Q: The target is the copper chaperone PCu(A)C from Nevskia: MPSRLTAACLAFATLLPFAASAHDYTTGKMKVLHPWTDPTPAGTASAPLRLRIVEIQADDRLLAAETPVAARIEVIPAAGDAEPGIALINGQDLKLGDEDARGGARLRLHGINTQLFFGREYPLNLHFAKAGMVEAGLIISDPE
The starting binder is a nanobody: EVQLVESGGGLVQAGGSLRLSCVASGITVESALLAWYRQPPGNERDWVATIVDDVVFYADSVKGRFTVSRDNAKNTLYLQMNSLEPEDTATYYCWDTRRNIWGQGTLVTVSS

The two are predicted to dock like this:
């Protein structure tokens, strides 16, 4: 058996992960900033998904989200909002975090299927009623 | 494998009505996140409406005139267009937002 494994391991170690960090995702109607969640120990099933949306130029609604590291993302409307999803209001920034967001509106990862290590980034798709799909990234980061 | 096929377009007089259909295969319209868009001649594609969980969000320009509905047994999404205006002239598209799948479109021409 040739001993090619020692050389191949070095060549495969890869430059791409940290060069690809992009945390602001702009559409023509809004800017999605820094979607993130906490590092999680193995076996953690659920975690908050935090982000901000700024420069909102038209009313819209965040209806759904997906990431390969969770079975689903729950979109929790504000208390008293009878419509599905989370309202985006023209001219008002939106901060989604823990339960302190506007009226309790928030996002939650469920069925996390891998350990989430600090510094990793994963795909995140956000679906808005008017703006359509925004392809973003989910950063695993400490609370700051 | 996922397909959306629009139909029901045609020529109609201003003030008239038309119903568009979007027949889906490979997905279930009942559970999908679906939208209608339109592209006026020589212009960009404009959002018309989005349906989720039996709730419909409409563009301001069509509110009160257009209605989205589903027939789950026929796996079909509808756009009922009333009080049509020449500005509604466009090719109308059905879109599965999660899968990023568009239909081929159906042309609506509203004559004055």
């Amino acid at each position: 058996m040739p001993s090619r494994l020692t050389a191949a391991c070095l060549a495969f170690a890869t430059l791409l992960p940290f060069a690809a960090s992009a945390h602001d995702y702009t559409t023509g109607k809004m800017k999605v900033l820094h979607p993130w969640t906490d590092p999680t120990p193995a076996g953690t099933a659920s975690a908050p998904l935090r982000l901000r949306i700024v420069e909102i130029q038209a009313d819209d609604r965040l209806l759904a989200a997906e990431t390969p590291v969770a079975a689903r993302i729950e979109v929790i409307p504000a208390a008293g909002d009878a419509e599905p999803g989370i309202a985006l209001i023209n001219g008002q920034d939106l901060k989604l975090g823990d339960e302190d967001a506007r009226g309790g509106a928030r996002l939650r990862l469920h069925g996390i299927n891998t350990q989430l290590f600090f510094g990793r980034e994963y795909p995140l798709n956000l679906h808005f009623a008017k703006a359509g799909m925004v392809e973003a990234g989910l950063i695993i980061s400490d609370p700051e | 494998e996922v397909q959306l096929v629009e139909s029901g377009g045609g020529l109609v007089q201003a003030g008239g009505s038309l119903r568009l259909s979007c027949v889906a295969s490979g997905i279930t319209v009942e559970s999908a996140l679906l939208a209608w868009y339109r592209q006026p001649p020589g212009n960009e594609r404009d959002w018309v409406a989005t349906i989720v969980d039996d709730v419909v969000f409409y563009a301001d320009s069509v509110k009160g005139r257009f209605t989205v509905s589903r027939d789950n047994a026929k796996n079909t999404l509808y756009l009922q267009m009333n009080s049509l205006e020449p500005e509604d002239t466009a090719t109308y598209y059905c879109w599965d937002t999660r899968r990023n799948i568009w239909g081929q479109g159906t042309l609506v021409t509203v004559s004055s």
With each chain numbered sequentially, how does it sit?

A: Structures and binding outcomes here are computed, and none has been measured. The nanobody covers target strands and adjoining loops. Framework Y37 hydrogen-bonds to the target's K130 backbone, and framework W47 and CDR2's T50 to its A129 backbone. L33 in CDR1 and V52, V55 and F57 in CDR2 cover a patch around target L63 and P84. In CDR3, W95 touches target G132, and R98 forms a salt bridge with target E66. This design is our first baseline.

Q: Imagine T50→M, replacing the threonine that nestles against target A129. How would affinity compare?

A: Predicted affinity is far lower, and no reliable pose emerges. Methionine lacks the hydroxyl and is probably too long for this spot.

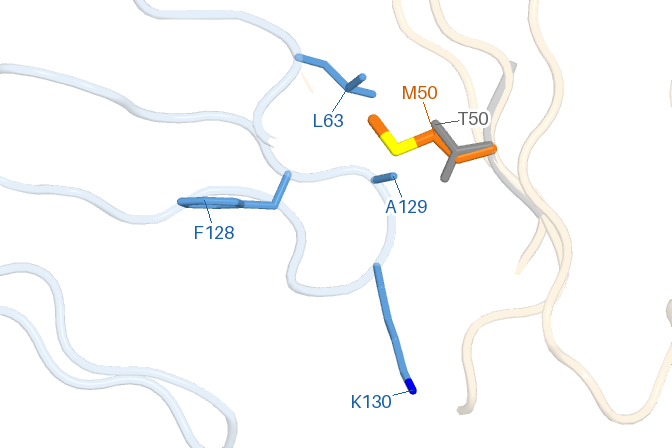
T50→M overlaid on the earlier pose near target A129 and K130, with the old side chain gray, the new orange and target residues blue. Each close-up shows one of several predicted models, with close polar atoms joined by dashes; the text goes by what most predictions agree on, which may be fewer bonds.

Q: F57 touches target R61, L63, E83, P84 and A129. True or false: F57→I would outperform the baseline.

A: False, it is predicted to underperform. Isoleucine reaches only R61, suggesting that this patch needs the ring's breadth.

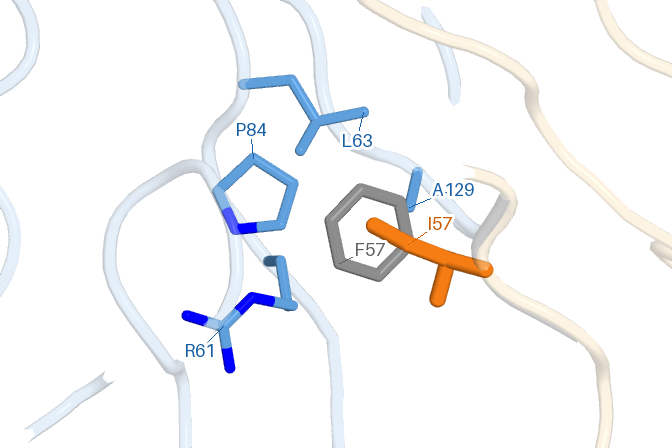
F57→I near target R61, L63 and P84, with the old binder overlaid on the new pose.

Q: Should I prioritize W95→Y, where tryptophan rests against target G132?

A: Yes, predicted binding rises. Tyrosine hydrogen-bonds to the target's M133 backbone, and binder T97 gains contact with target H127 and G132. That apparently outweighs lost contacts for binder L33, F57 and R98. This becomes the baseline.

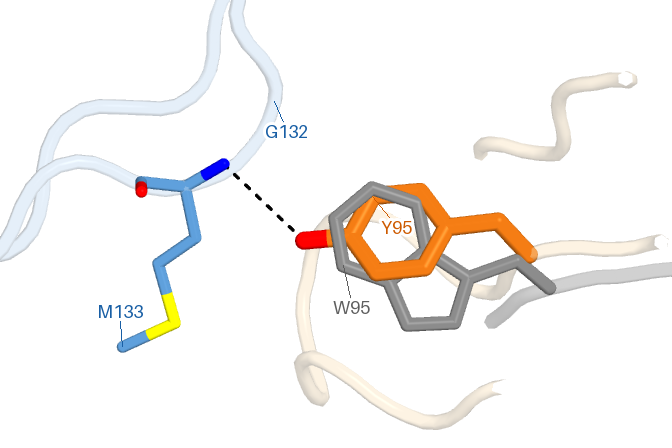
W95→Y beside target G132 and M133.

Q: Does T50→R + Y95→D, changing the residues bonded to target A129 and M133, compromise binding?

A: Yes, severely in the prediction, which finds no dependable pose. Burying charges against backbone may be costly, but the two effects can't be separated.

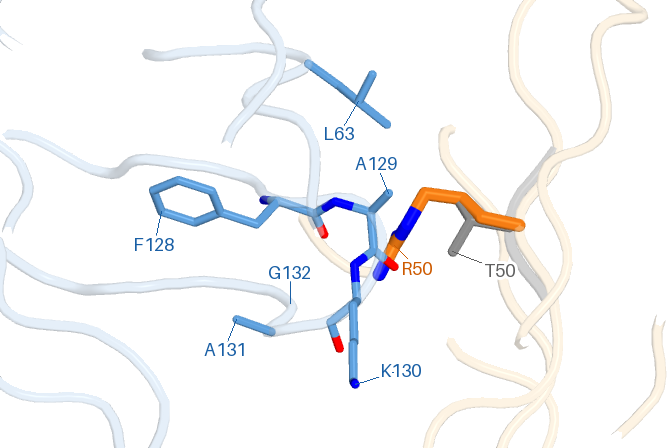
T50→R overlaid on the earlier pose near target A129 through G132.

Q: L33 touches target L63, while D53 in CDR2 has no lasting contact. Which way does L33→I + D53→E move binding?

A: Sharply downward, as modelled. I33 touches target H127 instead, and E53 stays unengaged. The pose shifts, and binder Y37 and T50 lose their hydrogen bonds to the target backbone. That likely explains the drop, whichever mutation triggers it.

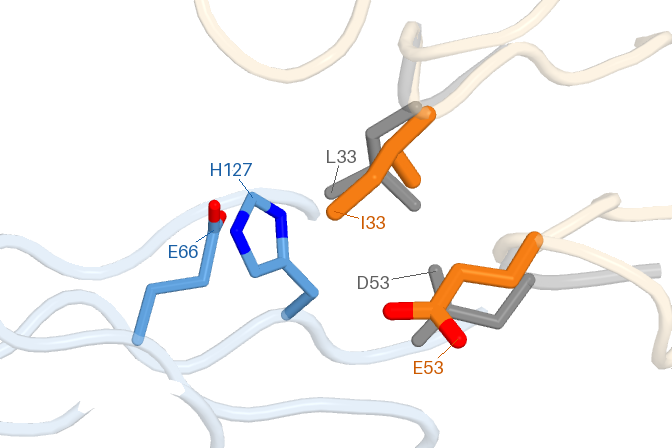
L33→I + D53→E near target E66 and H127, with the old binder overlaid on the new pose.

Q: Suppose the only change is V56→I, at a CDR2 position with no steady hold on the target. How does affinity compare?

A: It is predicted to be lower. I56 makes no steady contact either, but binder V52 loses target P84, so the effect may be indirect, through loop shape.

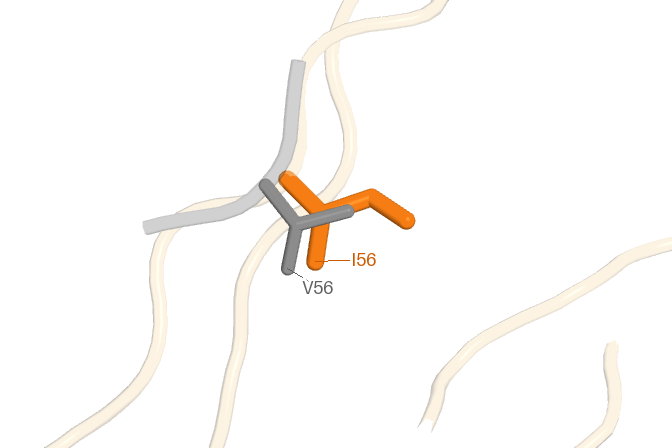
V56→I, with no target residue close enough to draw.

Q: True or false: L33→P, replacing the leucine against target L63, would beat the baseline.

A: False, it is expected to do much worse, with no trustworthy pose. Proline shortens the side chain and removes a backbone NH, possibly distorting the end of CDR1.

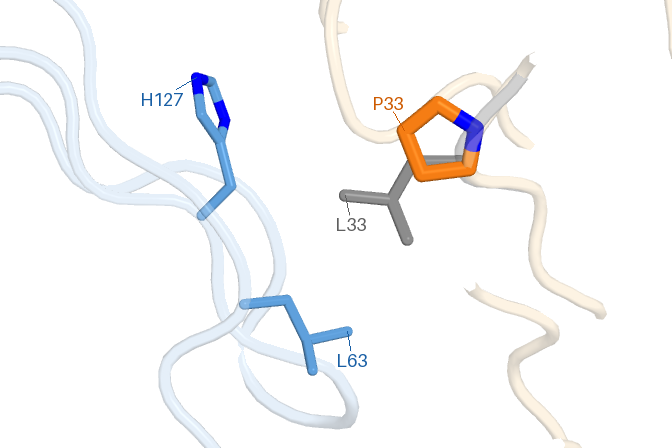
L33→P overlaid on the earlier pose near target L63 and H127.

Q: Y95 bonds to target M133's backbone, and N100 in CDR3 touches the same residue. Is Y95→N + N100→L worth prioritizing?

A: No, predicted binding falls. L100 still touches M133, but N95 holds nothing steadily, and binder T97 loses a backbone hydrogen bond to target H127. Asparagine may be too short at 95, though leucine could contribute too.

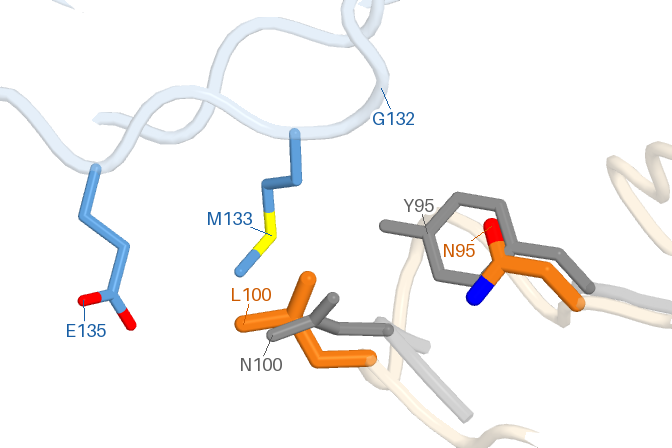
Y95→N + N100→L near target G132, M133 and E135.

Q: Does L33→R, again at the contact with target L63, compromise binding?

A: Yes, heavily by the computation, and no convincing pose remains. A long, charged side chain probably fits poorly against that hydrophobic leucine.

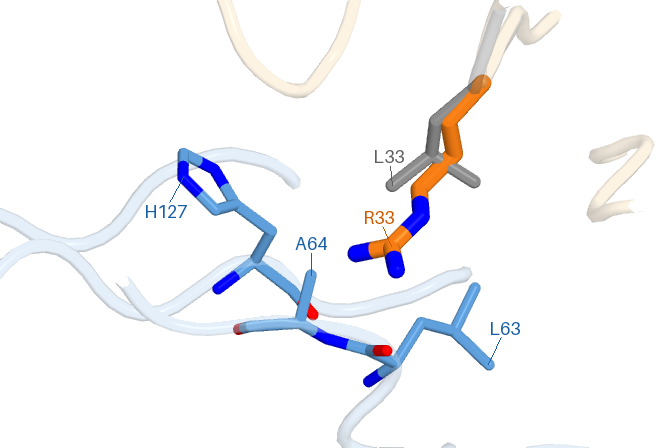
L33→R overlaid on the earlier pose near target L63, A64 and H127.

Q: S31 in CDR1 has no steady contact, and V52 touches target L63 and P84. Which direction does S31→T + V52→L take binding?

A: Upward, in the prediction. T31 stays unengaged and L52 touches only L63, while binder L33 regains target H127 and binder F57 regains L63. The hydrophobic cluster may fit better, though neither mutation can take sole credit. Both join the baseline.

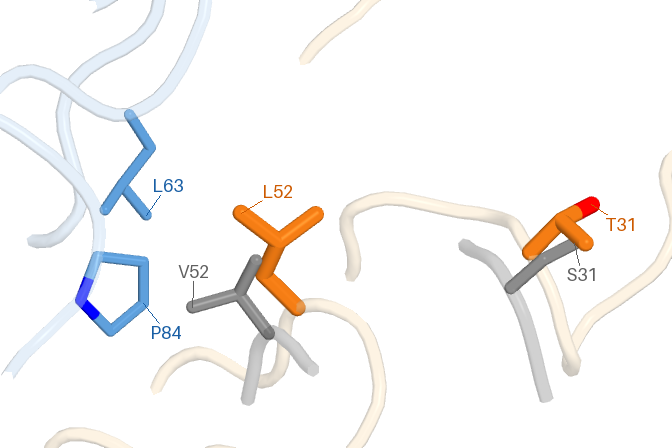
S31→T + V52→L with target L63 and P84.

Q: Picture N100→Y, replacing the asparagine against target M133. What happens to affinity?

A: Computed affinity is much lower. Tyrosine keeps that contact and adds a hydrogen bond to target N125, but binder Y95 loses its M133 bond and binder T97 loses target G132. The ring seemingly displaces more valuable interactions.

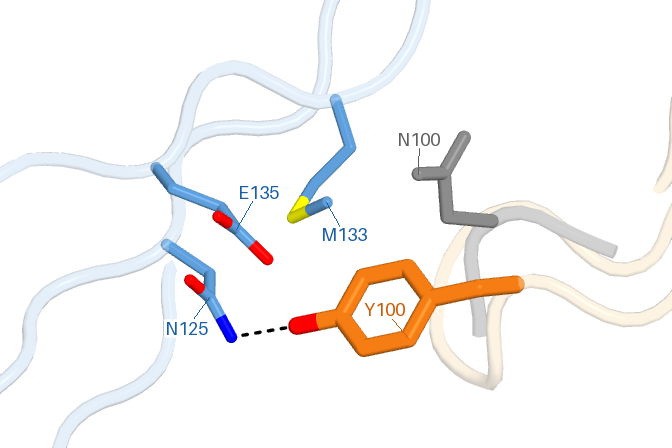
N100→Y near target N125, M133 and E135.

Q: True or false: T50→V + Y95→G, at the residues bonded to target A129 and M133, would outperform the baseline.

A: False, it is predicted to fall far short, without a credible pose. Valine keeps threonine's shape without its hydroxyl, and glycine removes the other side chain entirely. Either loss could be responsible.

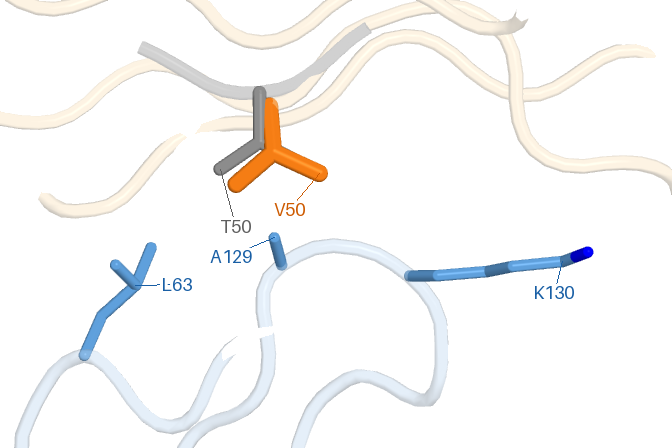
T50→V overlaid on the earlier pose near target L63, A129 and K130.

Q: T97 in CDR3 touches target H127 and G132, and its backbone hydrogen-bonds to H127. Should I prioritize T97→S?

A: Yes, modelled binding rises. Serine bonds to H127 through its side chain, giving up threonine's other contacts. Dropping the methyl may let the hydroxyl orient better. S97 joins the baseline.

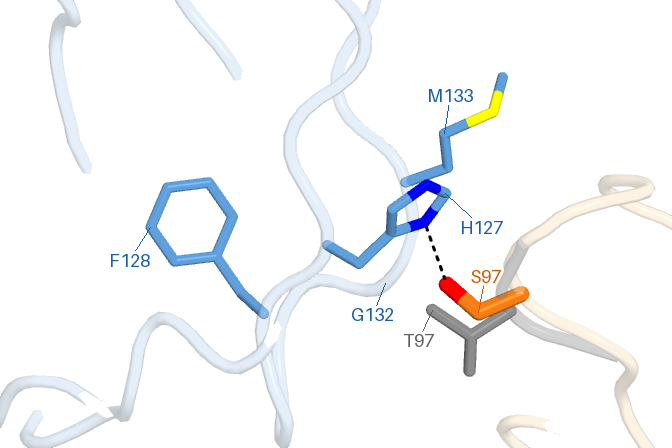
T97→S near target H127, G132 and M133.

Q: L33 now touches target H127, and Y95 meets target G132 and M133. Does L33→D + Y95→Q compromise binding?

A: Yes, the predicted loss is large, with no reliable pose. Swapping both a hydrophobic and an aromatic side chain for polar ones probably removes too much packing.

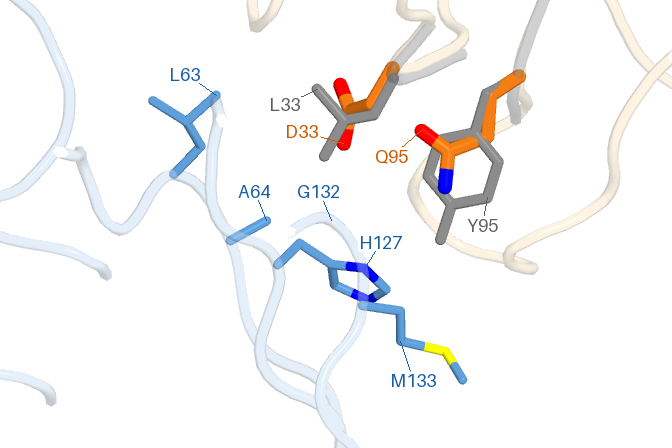
L33→D + Y95→Q overlaid on the earlier pose near target L63, H127 and M133.

Q: What direction does binding take with Y95→V + R98→T? Besides tyrosine's hold on target G132 and M133, this changes the arginine meeting target E66 and H127.

A: Steeply downward, as computed. V95 makes no lasting contact, and T98 keeps H127 but cannot form the E66 salt bridge. The pose moves, and binder S97 loses its hydrogen bond. CDR3 appears to lose several anchors together.

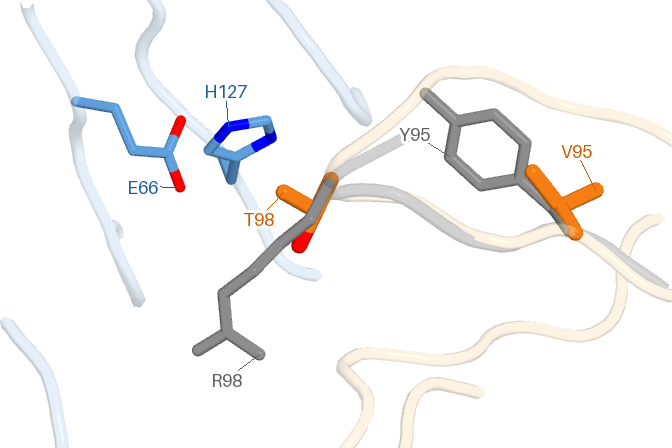
Y95→V + R98→T near target E66 and H127, with the old binder overlaid on the new pose.

Q: Imagine F57→N + Y95→E, replacing the rings against target R61, L63, E83 and P84 and against target G132 and M133. How would affinity compare?

A: Expected affinity is far lower, and the pose is uncertain. Smaller polar groups presumably cannot cover these surfaces, though each mutation's share is unknown.

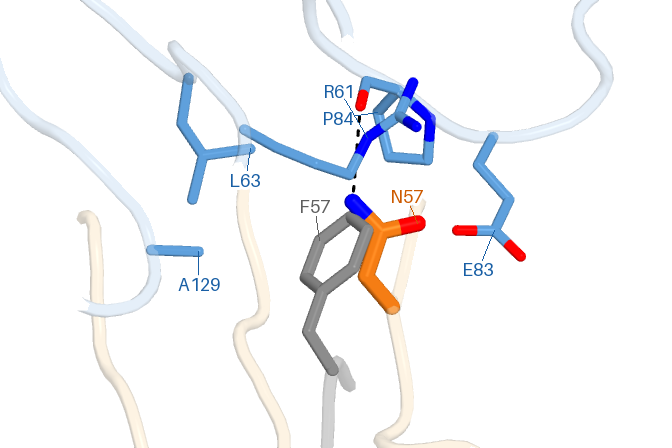
F57→N near target R61, L63, E83 and P84.

Q: True or false: S97→D, replacing the serine bonded to target H127, would outperform the baseline.

A: False, it is predicted to underperform. D97 bonds to H127 through both backbone and side chain, bonds to the target's M133 backbone, and touches G132. These added contacts don't explain the decline; the cost of burying a charge might.

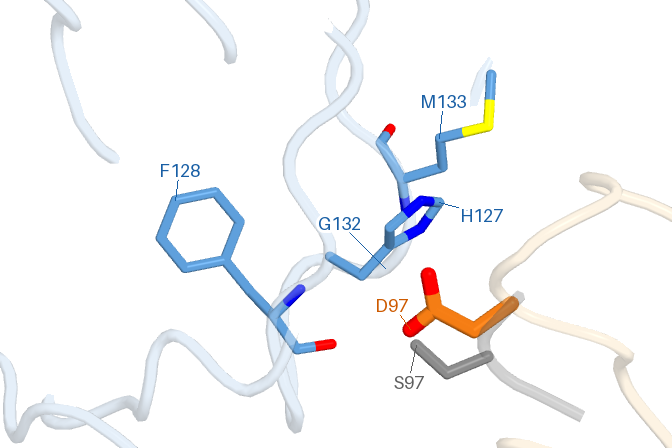
S97→D near target H127, G132 and M133.

Q: Which design is best overall?

A: The one carrying S31→T + V52→L + W95→Y + T97→S, predicted to bind far better than the start, with a confidently modelled interface.
Its sequence is: EVQLVESGGGLVQAGGSLRLSCVASGITVETALLAWYRQPPGNERDWVATILDDVVFYADSVKGRFTVSRDNAKNTLYLQMNSLEPEDTATYYCYDSRRNIWGQGTLVTVSS

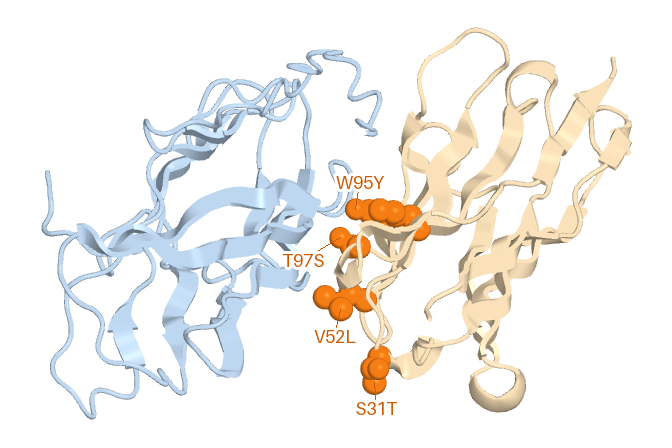
The final complex, with the target pale blue, the binder pale orange and side chains that differ from the start as orange spheres.

Q: What does this target want from a binder?

A: The predictions favor hydrogen bonds to the exposed backbone from target A129 to M133, supplied by binder Y37, W47, a compact T50 and Y95. Around target L63, P84 and H127, they favor hydrophobic cover: leucine at binder 33, a broad ring at 57, and L52, although that is seen only alongside T31. In CDR3, they favor a small, neutral hydroxyl at 97 for target H127, and every leading design keeps R98 paired with target E66.

They disfavor a long side chain at binder 50, proline or charge at 33, aspartate at 97, a bulky ring at 100, and even isoleucine at the non-contacting 56. Every variant without a ring at 95 fares worse, though each carries a second mutation. Preserving the backbone hydrogen bonds appears to matter more than adding contacts.